# Side-chain requirements of a nanobody against an archaeal PqqD family protein

A mostly helical surface that mixes nonpolar and charged side chains poses a chemical problem: a binder must exclude water from the former without leaving the latter short of partners. Here the surface belongs to a PqqD family protein from a Methanophagales archaeon, and the binder is a 121-residue nanobody. All structures and outcomes below are model predictions, untested by experiment.

Target sequence: MAEVINKKGELAKNQDGTVVLVNEKEQAFQADEPIIAIWQMCDGTRTKEDISTIVIEQTSMTTEDAEKLVSDIIGKLKEVELVT

Starting nanobody: QVQLVESGGGLVQAGGSLRLSCAASGFTSLPAEVHWYRQAPGKEREWVAAIGVFLGTTHYADSVKGRFTISRDNAKNTVYLQMNSLKPEDTAVYYCNVEAYDANLRRYSYWGQGTQVTVSS

This is the structural model for those sequences.
Amino acid sequence: MAEVINKKGELAKNQDGTVVLVNEKEQAFQADEPIIAIWQMCDGTRTKEDISTIVIEQTSMTTEDAEKLVSDIIGKLKEVELVT
Amino acid sequence: QVQLVESGGGLVQAGGSLRLSCAASGFTSLPAEVHWYRQAPGKEREWVAAIGVFLGTTHYADSVKGRFTISRDNAKNTVYLQMNSLKPEDTAVYYCNVEAYDANLRRYSYWGQGTQVTVSS
Repeated sequence: MAEVINKKGELAKNQDGTVVLVNEKEQAFQADEPIIAIWQMCDGTRTKEDISTIVIEQTSMTTEDAEKLVSDIIGKLKEVELVT
Repeated sequence: QVQLVESGGGLVQAGGSLRLSCAASGFTSLPAEVHWYRQAPGKEREWVAAIGVFLGTTHYADSVKGRFTISRDNAKNTVYLQMNSLKPEDTAVYYCNVEAYDANLRRYSYWGQGTQVTVSS
């Protein structure tokens, strides 16, 4: 059925205290809190639909808007090898 | 459409407490940060406190640390500002501000209409 999403890499702090996501190639990506939160939800137990449900519950976004936004964010995380 | 509704303002004696609420709905971008700002008559709007929607991380202006607490009820999509040990200099209109982000990290900023807090000596 729908594929669960596994995060890759790790969360790290720069010397100035800003938080970054570091992929397995040691490339660092600055990410705002919402991107980090979605990345952390990709724990190997959730599909895009599961993550969208969490977003809907916490933000009151419509299903259509949440699903599109979550799918777009996951796609970008895949491009930079921060999820599988 | 986005709606931000502040409530809880009022008149209180110095040393007293108030709790402000900000209820948010209607977002088409990812609401990620909620801020409280305040503006006293004749002064520039100043930042007071912030909370992250998903991670719950809080931040405070030095002038309110230890007296104000920001919190969020996820089930109600509502952010609170608990204001204790109020001083006359806390008198201001308090505004709720939500920062939301789309998938390209474009930021959208939304403001409520404000709620008046008046602290009498």

Residues are numbered sequentially along each chain, not by an antibody scheme. Each round makes one swap in the binder and compares the result with the current lead, initially the starting design.

## 1. Serine 29 to tyrosine

Ser29 lies in CDR1 and has no assignable contacts, because the starting design cannot be placed reliably on the target. The swap is predicted to improve affinity and is carried forward. The binder now docks, with Tyr29 grazing the target's Met61 and Leu69. The ring may supply some nonpolar surface, although such light contact hardly explains the gain.

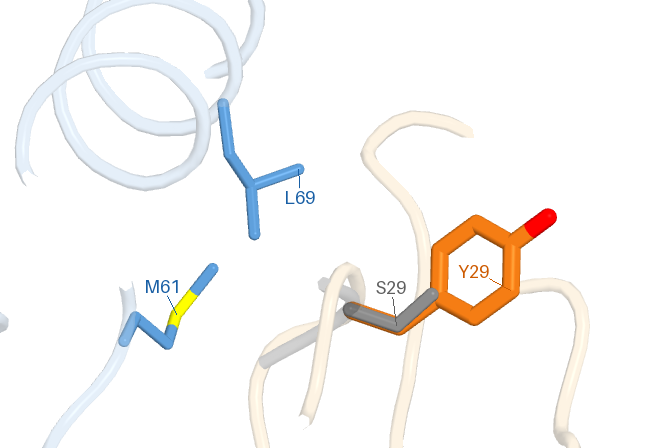
Serine 29 to tyrosine near the target's Met61 and Leu69, with the old side chain gray, the new one orange and target residues blue. Each close-up shows one of several predicted models, with close polar atoms joined by dashes; the text counts only contacts that most of the models share.

## 2. Leucine 30 to glycine

Leu30, in CDR1, rests against the target's Pro34 and Leu69. Predicted binding deteriorates after the swap, and the lead stands. No dependable pose remains, probably because glycine removes a hydrophobic contact and loosens the loop.

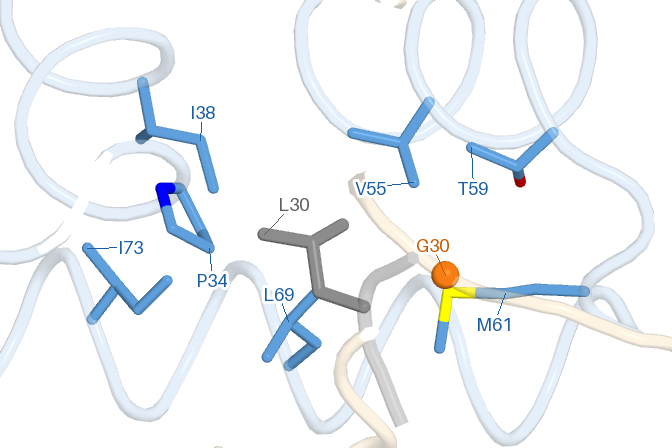
Leucine 30 to glycine, with target residues including Pro34 and Leu69.

## 3. Alanine 32 to isoleucine

The methyl group of Ala32, also in CDR1, meets the target's Pro34. Modelled binding falls below that of the current lead, which is retained. The docking becomes uncertain, suggesting too little room for a branched side chain.

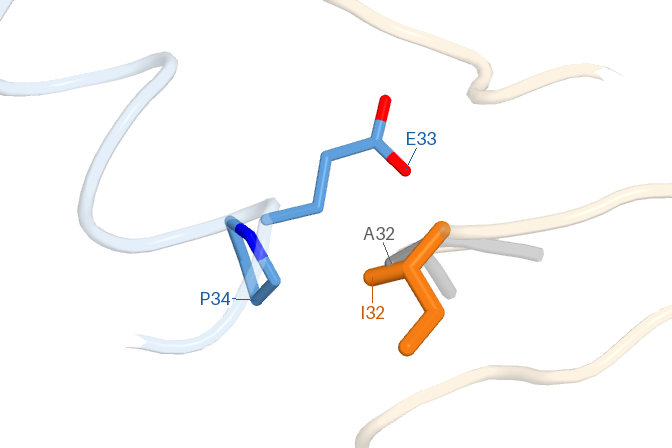
Alanine 32 to isoleucine beside the target's Glu33 and Pro34.

## 4. Glycine 52 to asparagine

Gly52, in CDR2, only brushes the target's Glu33. The swap is computed to be strongly unfavorable and is dropped. The variant has no reliable placement; a side chain here may disturb the shape of the loop.

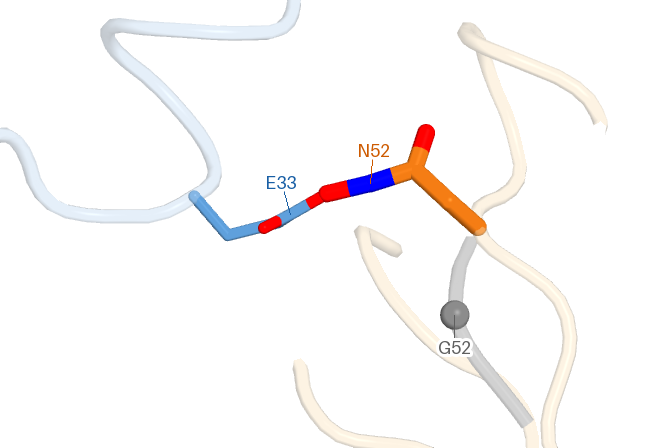
Glycine 52 to asparagine near the target's Glu33.

## 5. Tyrosine 101 to isoleucine

Tyr101, in CDR3, lies against the target's Asp32 and Pro34. In silico, the swap should raise affinity, and it enters the lead. Ile101 contacts the target's Pro34 and Ile35, while the binder's Arg107 gains a salt bridge to Asp32. A compact aliphatic group plausibly suits these nonpolar neighbors and lets the arginine approach.

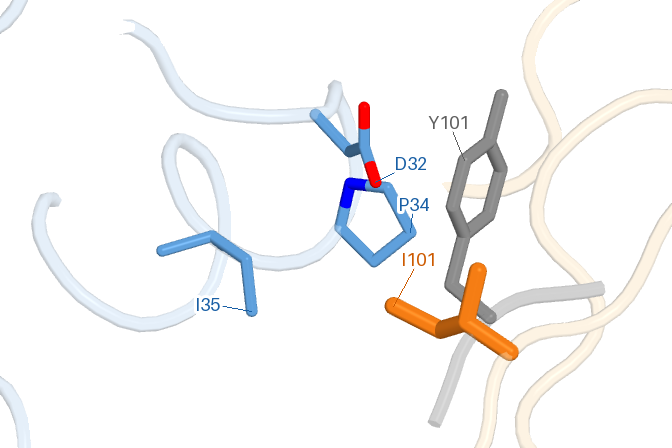
Tyrosine 101 to isoleucine with the target's Asp32, Pro34 and Ile35.

## 6. Glutamate 99 to arginine

Glu99, in CDR3, makes no lasting contact with the target. The swap leaves predicted affinity about as it is and is not adopted. Arg99 also finds no steady partner, which probably explains why reversing the charge matters so little.

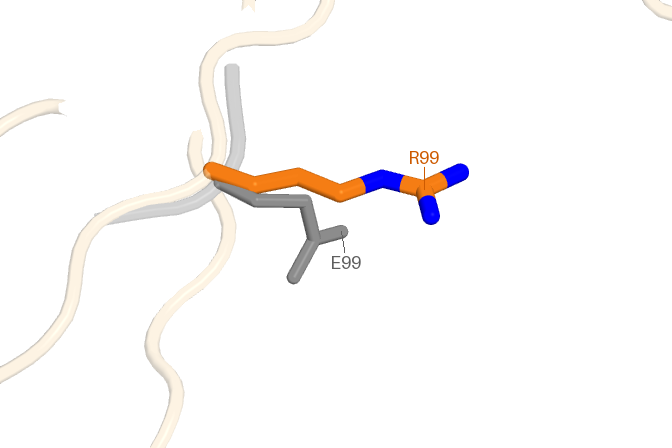
Glutamate 99 to arginine, with no target residue close enough to be drawn.

## 7. Leucine 55 to lysine

Leu55, in CDR2, leans on the target's Glu33 and shares a backbone hydrogen bond with it. Modelled binding is poorer after the swap, so leucine stays. Lys55 keeps both interactions but forms no salt bridge with the glutamate. The contacts therefore do not explain the loss, though partly burying a charge could be costly.

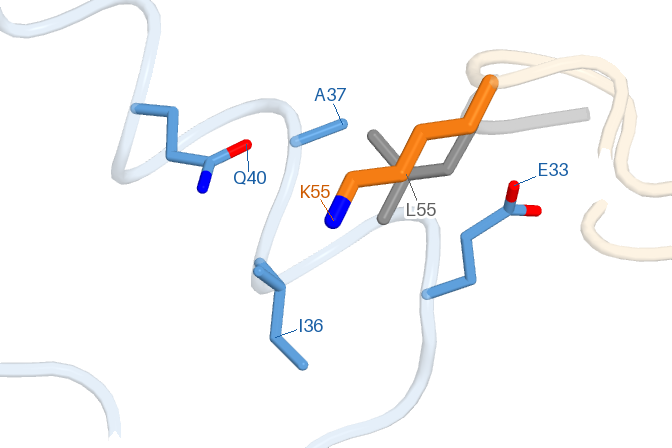
Leucine 55 to lysine with the target's Glu33, Ile36, Ala37 and Gln40.

## 8. Proline 31 to lysine

Pro31, in CDR1, sits against the target's Thr59 and Met61. Predicted binding drops sharply relative to the current lead, and the swap is rejected. The pose is no longer well defined. Lysine probably sacrifices the ring's rigidity while bringing a charge into largely nonpolar surroundings.

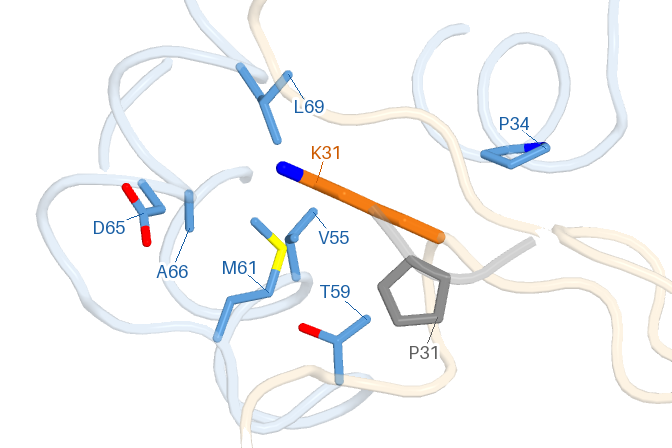
Proline 31 to lysine, overlaid on the earlier design's pose, with target residues including Pro34, Thr59 and Met61.

## 9. Tyrosine 29 to aspartate

Tyr29 makes glancing contact with the target's Met61 and Leu69. The swap is predicted to be highly unfavorable, and tyrosine remains. As with serine, no trustworthy pose emerges. Small polar residues seem to serve poorly here, and the target's nearby Asp65 may also repel a carboxylate.

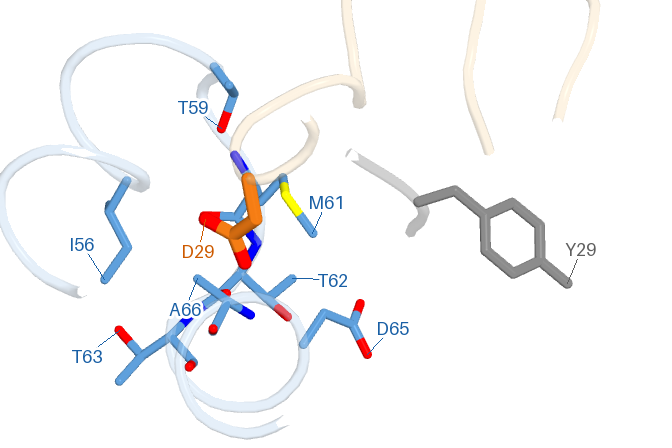
Tyrosine 29 to aspartate, overlaid on the earlier design's pose, with target residues including Met61 and Asp65.

## 10. Isoleucine 101 to valine

Ile101 touches the target's Pro34 and Ile35. In silico, the swap should scarcely alter affinity, and the lead is unchanged. Val101 rests on the target's Asp32 instead, which suggests that aliphatic character matters more than the exact contacts.

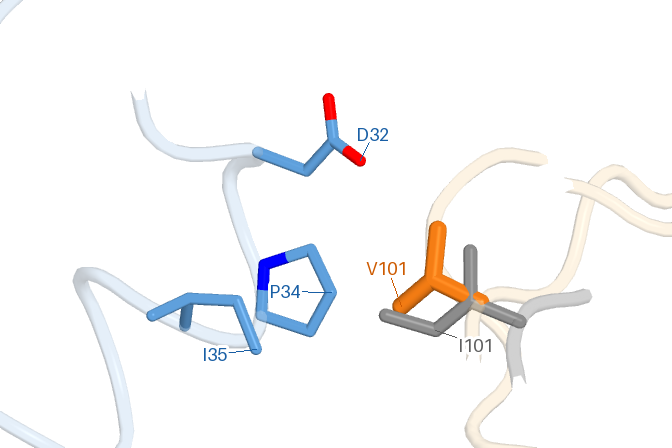
Isoleucine 101 to valine with the target's Asp32, Pro34 and Ile35.

## 11. Phenylalanine 54 to isoleucine

Phe54, in CDR2, nestles among the target's Pro34, Ala37, Met41, Val55, Gln58 and Thr59, with a backbone hydrogen bond to its Glu33. The swap is expected to weaken affinity greatly and is discarded. The binder loses its defined placement. Isoleucine is also hydrophobic, so shape is the likelier cause: branching at the β-carbon may obstruct entry into this pocket.

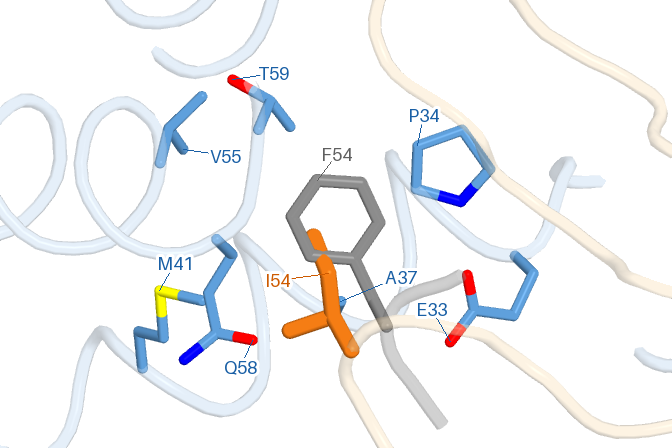
Phenylalanine 54 to isoleucine, with target residues including Pro34, Ala37, Met41 and Val55.

## 12. Alanine 32 to isoleucine with Ile101 present

Ala32 still contacts the target's Pro34 in the current lead. Computed binding deteriorates markedly after the swap, and alanine is kept. Again the docking is unresolved, supporting the inference that space here is tight.

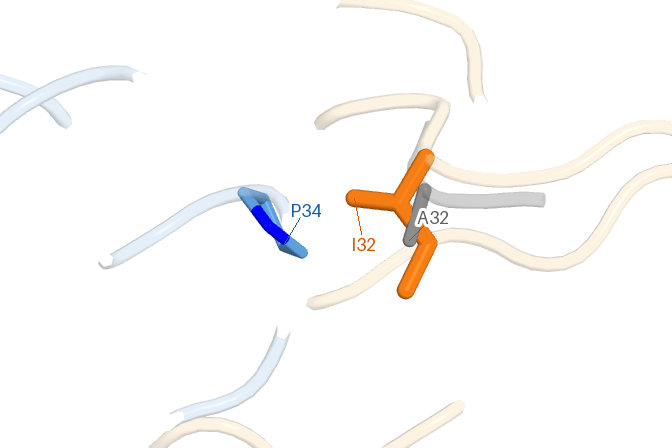
Alanine 32 to isoleucine beside the target's Pro34.

## 13. Glycine 52 to tyrosine

Gly52 lies just within reach of the target's Glu33. Modelled binding declines versus the current lead, which stands. Tyr52 does settle against that glutamate, and costs less than asparagine did. Size alone thus cannot explain both results; the loop may depend on glycine's backbone freedom.

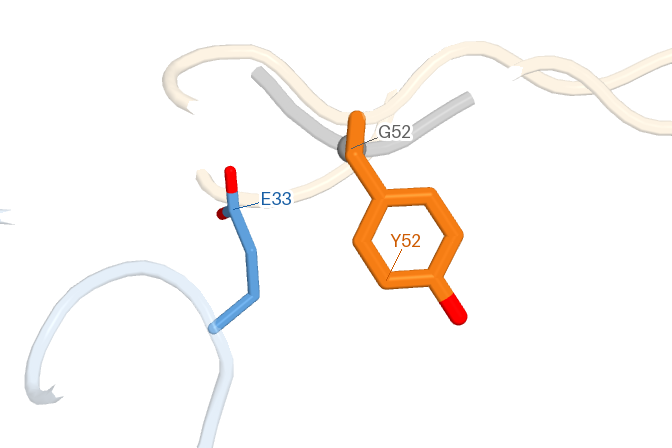
Glycine 52 to tyrosine near the target's Glu33.

## 14. Isoleucine 101 to asparagine

Ile101 offers a nonpolar surface to the target's Pro34 and Ile35. The swap is computed to be unfavorable and is not kept. Asn101 hydrogen bonds to the target's Asp32, but this apparently fails to repay the desolvation of an amide and the loss of aliphatic contact.

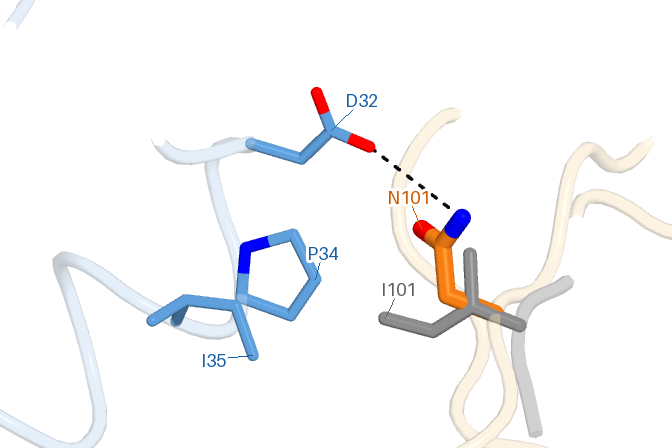
Isoleucine 101 to asparagine with the target's Asp32, Pro34 and Ile35.

## 15. Phenylalanine 54 to leucine

Phe54 spans the target's Pro34, Ala37, Met41, Val55, Gln58 and Thr59, and its backbone bonds to the target's Glu33. In silico, the swap should raise affinity substantially, and this variant becomes the current lead. The pose shifts: Leu54 keeps Pro34, Ala37, Met41 and Val55 and reaches Ile38, giving up the polar partners. Leucine, slimmer than phenylalanine and branched farther out than isoleucine, probably seats deeper.

CDR1 also finds new partners. The binder's Thr28 moves from the target's Asp65 to Ser60, and Tyr29 forms a backbone-to-backbone hydrogen bond with that serine. The binder's Pro31 takes over from Leu30 and Ala32 against the target's Pro34.

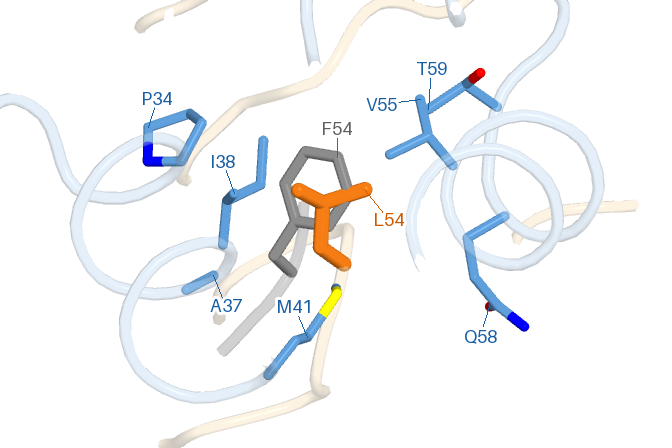
Phenylalanine 54 to leucine, with target residues including Pro34, Ala37, Ile38, Met41 and Val55.

## 16. Threonine 28 to isoleucine

Thr28, in CDR1, now rests on the target's Ser60. The swap leaves predicted affinity essentially unchanged and is not carried forward. Ile28 has no persistent contact, so the threonine's interaction appears dispensable.

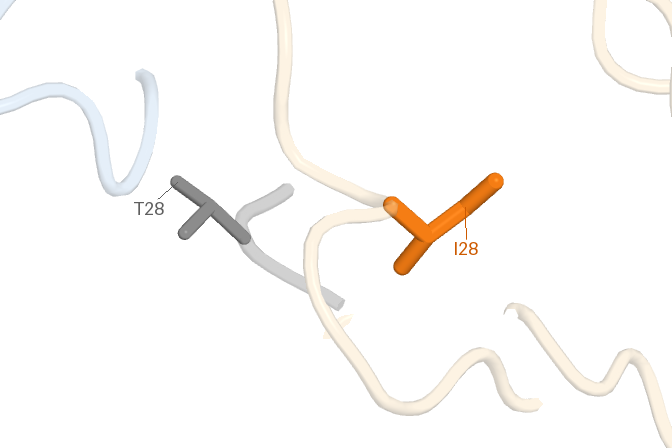
Threonine 28 to isoleucine, with the old binder overlaid on the new pose and no target residue close enough to be drawn.

## 17. Valine 53 to serine

Val53, in CDR2, skims the target's Glu33, Gln58 and Thr59. Predicted binding is much poorer after the swap, and valine stays. Ser53 still grazes Glu33 and Gln58, while the binder's Arg107 loses its packing against the target's Asp32. These modest changes hardly account for the loss; valine may brace the loop that presents Leu54.

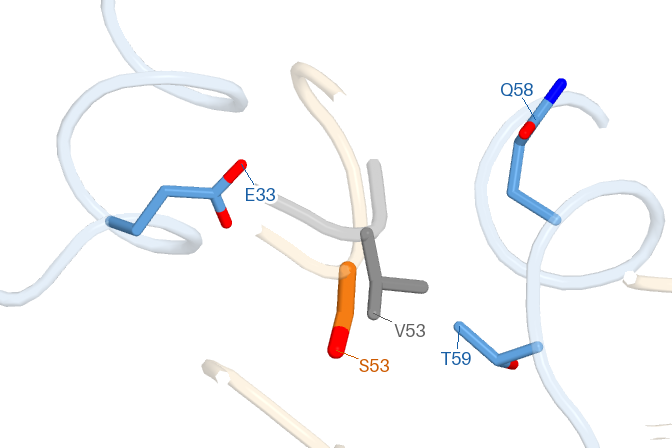
Valine 53 to serine with the target's Glu33, Gln58 and Thr59.

## 18. Leucine 55 to isoleucine

In the shifted pose, Leu55 covers the target's Ala37 and Met41. Modelled binding falls far below that of the current lead, which is retained. Ile55 reaches only Ala37, and the binder's Ile101 loses contact with the target's Asp32. Taken with the lysine result, this suggests a need for both leucine's hydrophobicity and its shape.

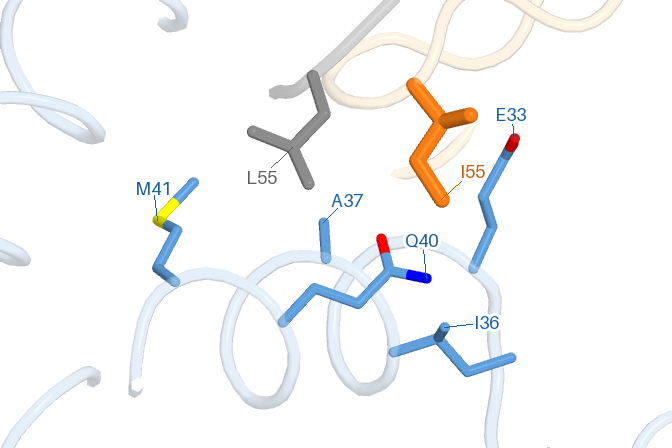
Leucine 55 to isoleucine, with target residues including Ala37 and Met41.

## 19. Leucine 54 to serine

Leu54 occupies the pocket formed by the target's Pro34, Ala37, Ile38, Met41 and Val55. The swap is predicted to be strongly unfavorable and is rejected. Ser54 meets only the target's Glu33, through packing and a backbone hydrogen bond. The pose shifts, with the binder's Leu30 and Ala32 replacing Pro31 against the target's Pro34, and the contacts with its Ser60 vanish. Filling the pocket thus seems to position CDR1 as well.

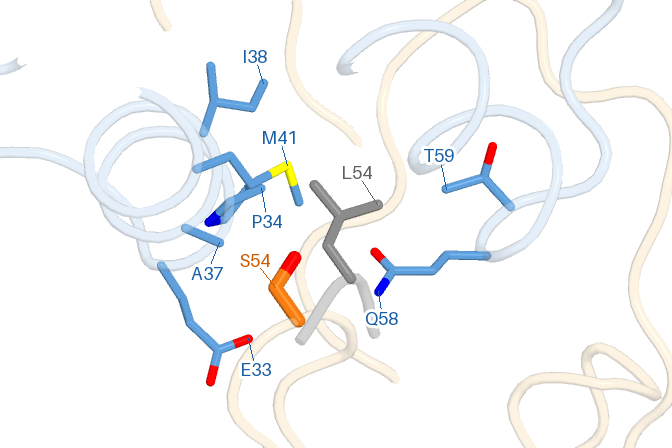
Leucine 54 to serine, with target residues including Glu33, Pro34, Ile38 and Met41.

## The resulting design and what the site favors

The best design comes from round 15 and carries three swaps: serine 29 to tyrosine, tyrosine 101 to isoleucine and phenylalanine 54 to leucine. It has a confidently modelled interface and is predicted to bind far better than the starting design.

Final nanobody: QVQLVESGGGLVQAGGSLRLSCAASGFTYLPAEVHWYRQAPGKEREWVAAIGVLLGTTHYADSVKGRFTISRDNAKNTVYLQMNSLKPEDTAVYYCNVEAIDANLRRYSYWGQGTQVTVSS

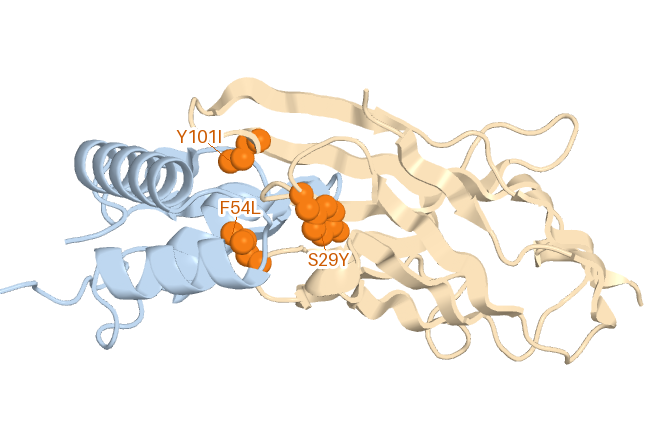
The final complex, with the target pale blue, the binder pale orange and the side chains that differ from the start as orange spheres.

The predictions favor a closely fitted hydrophobic center: leucine at binder position 54, in the pocket around the target's Ile38, and leucine at 55, over its Ala37 and Met41. Next to these, they favor Pro31 against the target's Pro34, Thr59, Met61 and Leu69, and isoleucine or valine at 101 near its Asp32 and Pro34. Tyr29, Gly52 and Val53 appear to support this arrangement, as did Leu30 and Ala32 in the earlier pose.

Other modelled contacts were never tested by swapping. The binder's Arg107 pairs with the target's Asp32, its framework Arg72 and Asn74 hydrogen bond to Gln58, and its Leu105 lies against Leu69, Ile73 and Lys76. Binder positions 28 and 99 each tolerate the one swap tried.

The predictions argue against isoleucine at 32, 54 or 55, against replacing Gly52, and against trading nonpolar contacts for polar or charged groups, even when a hydrogen bond is gained.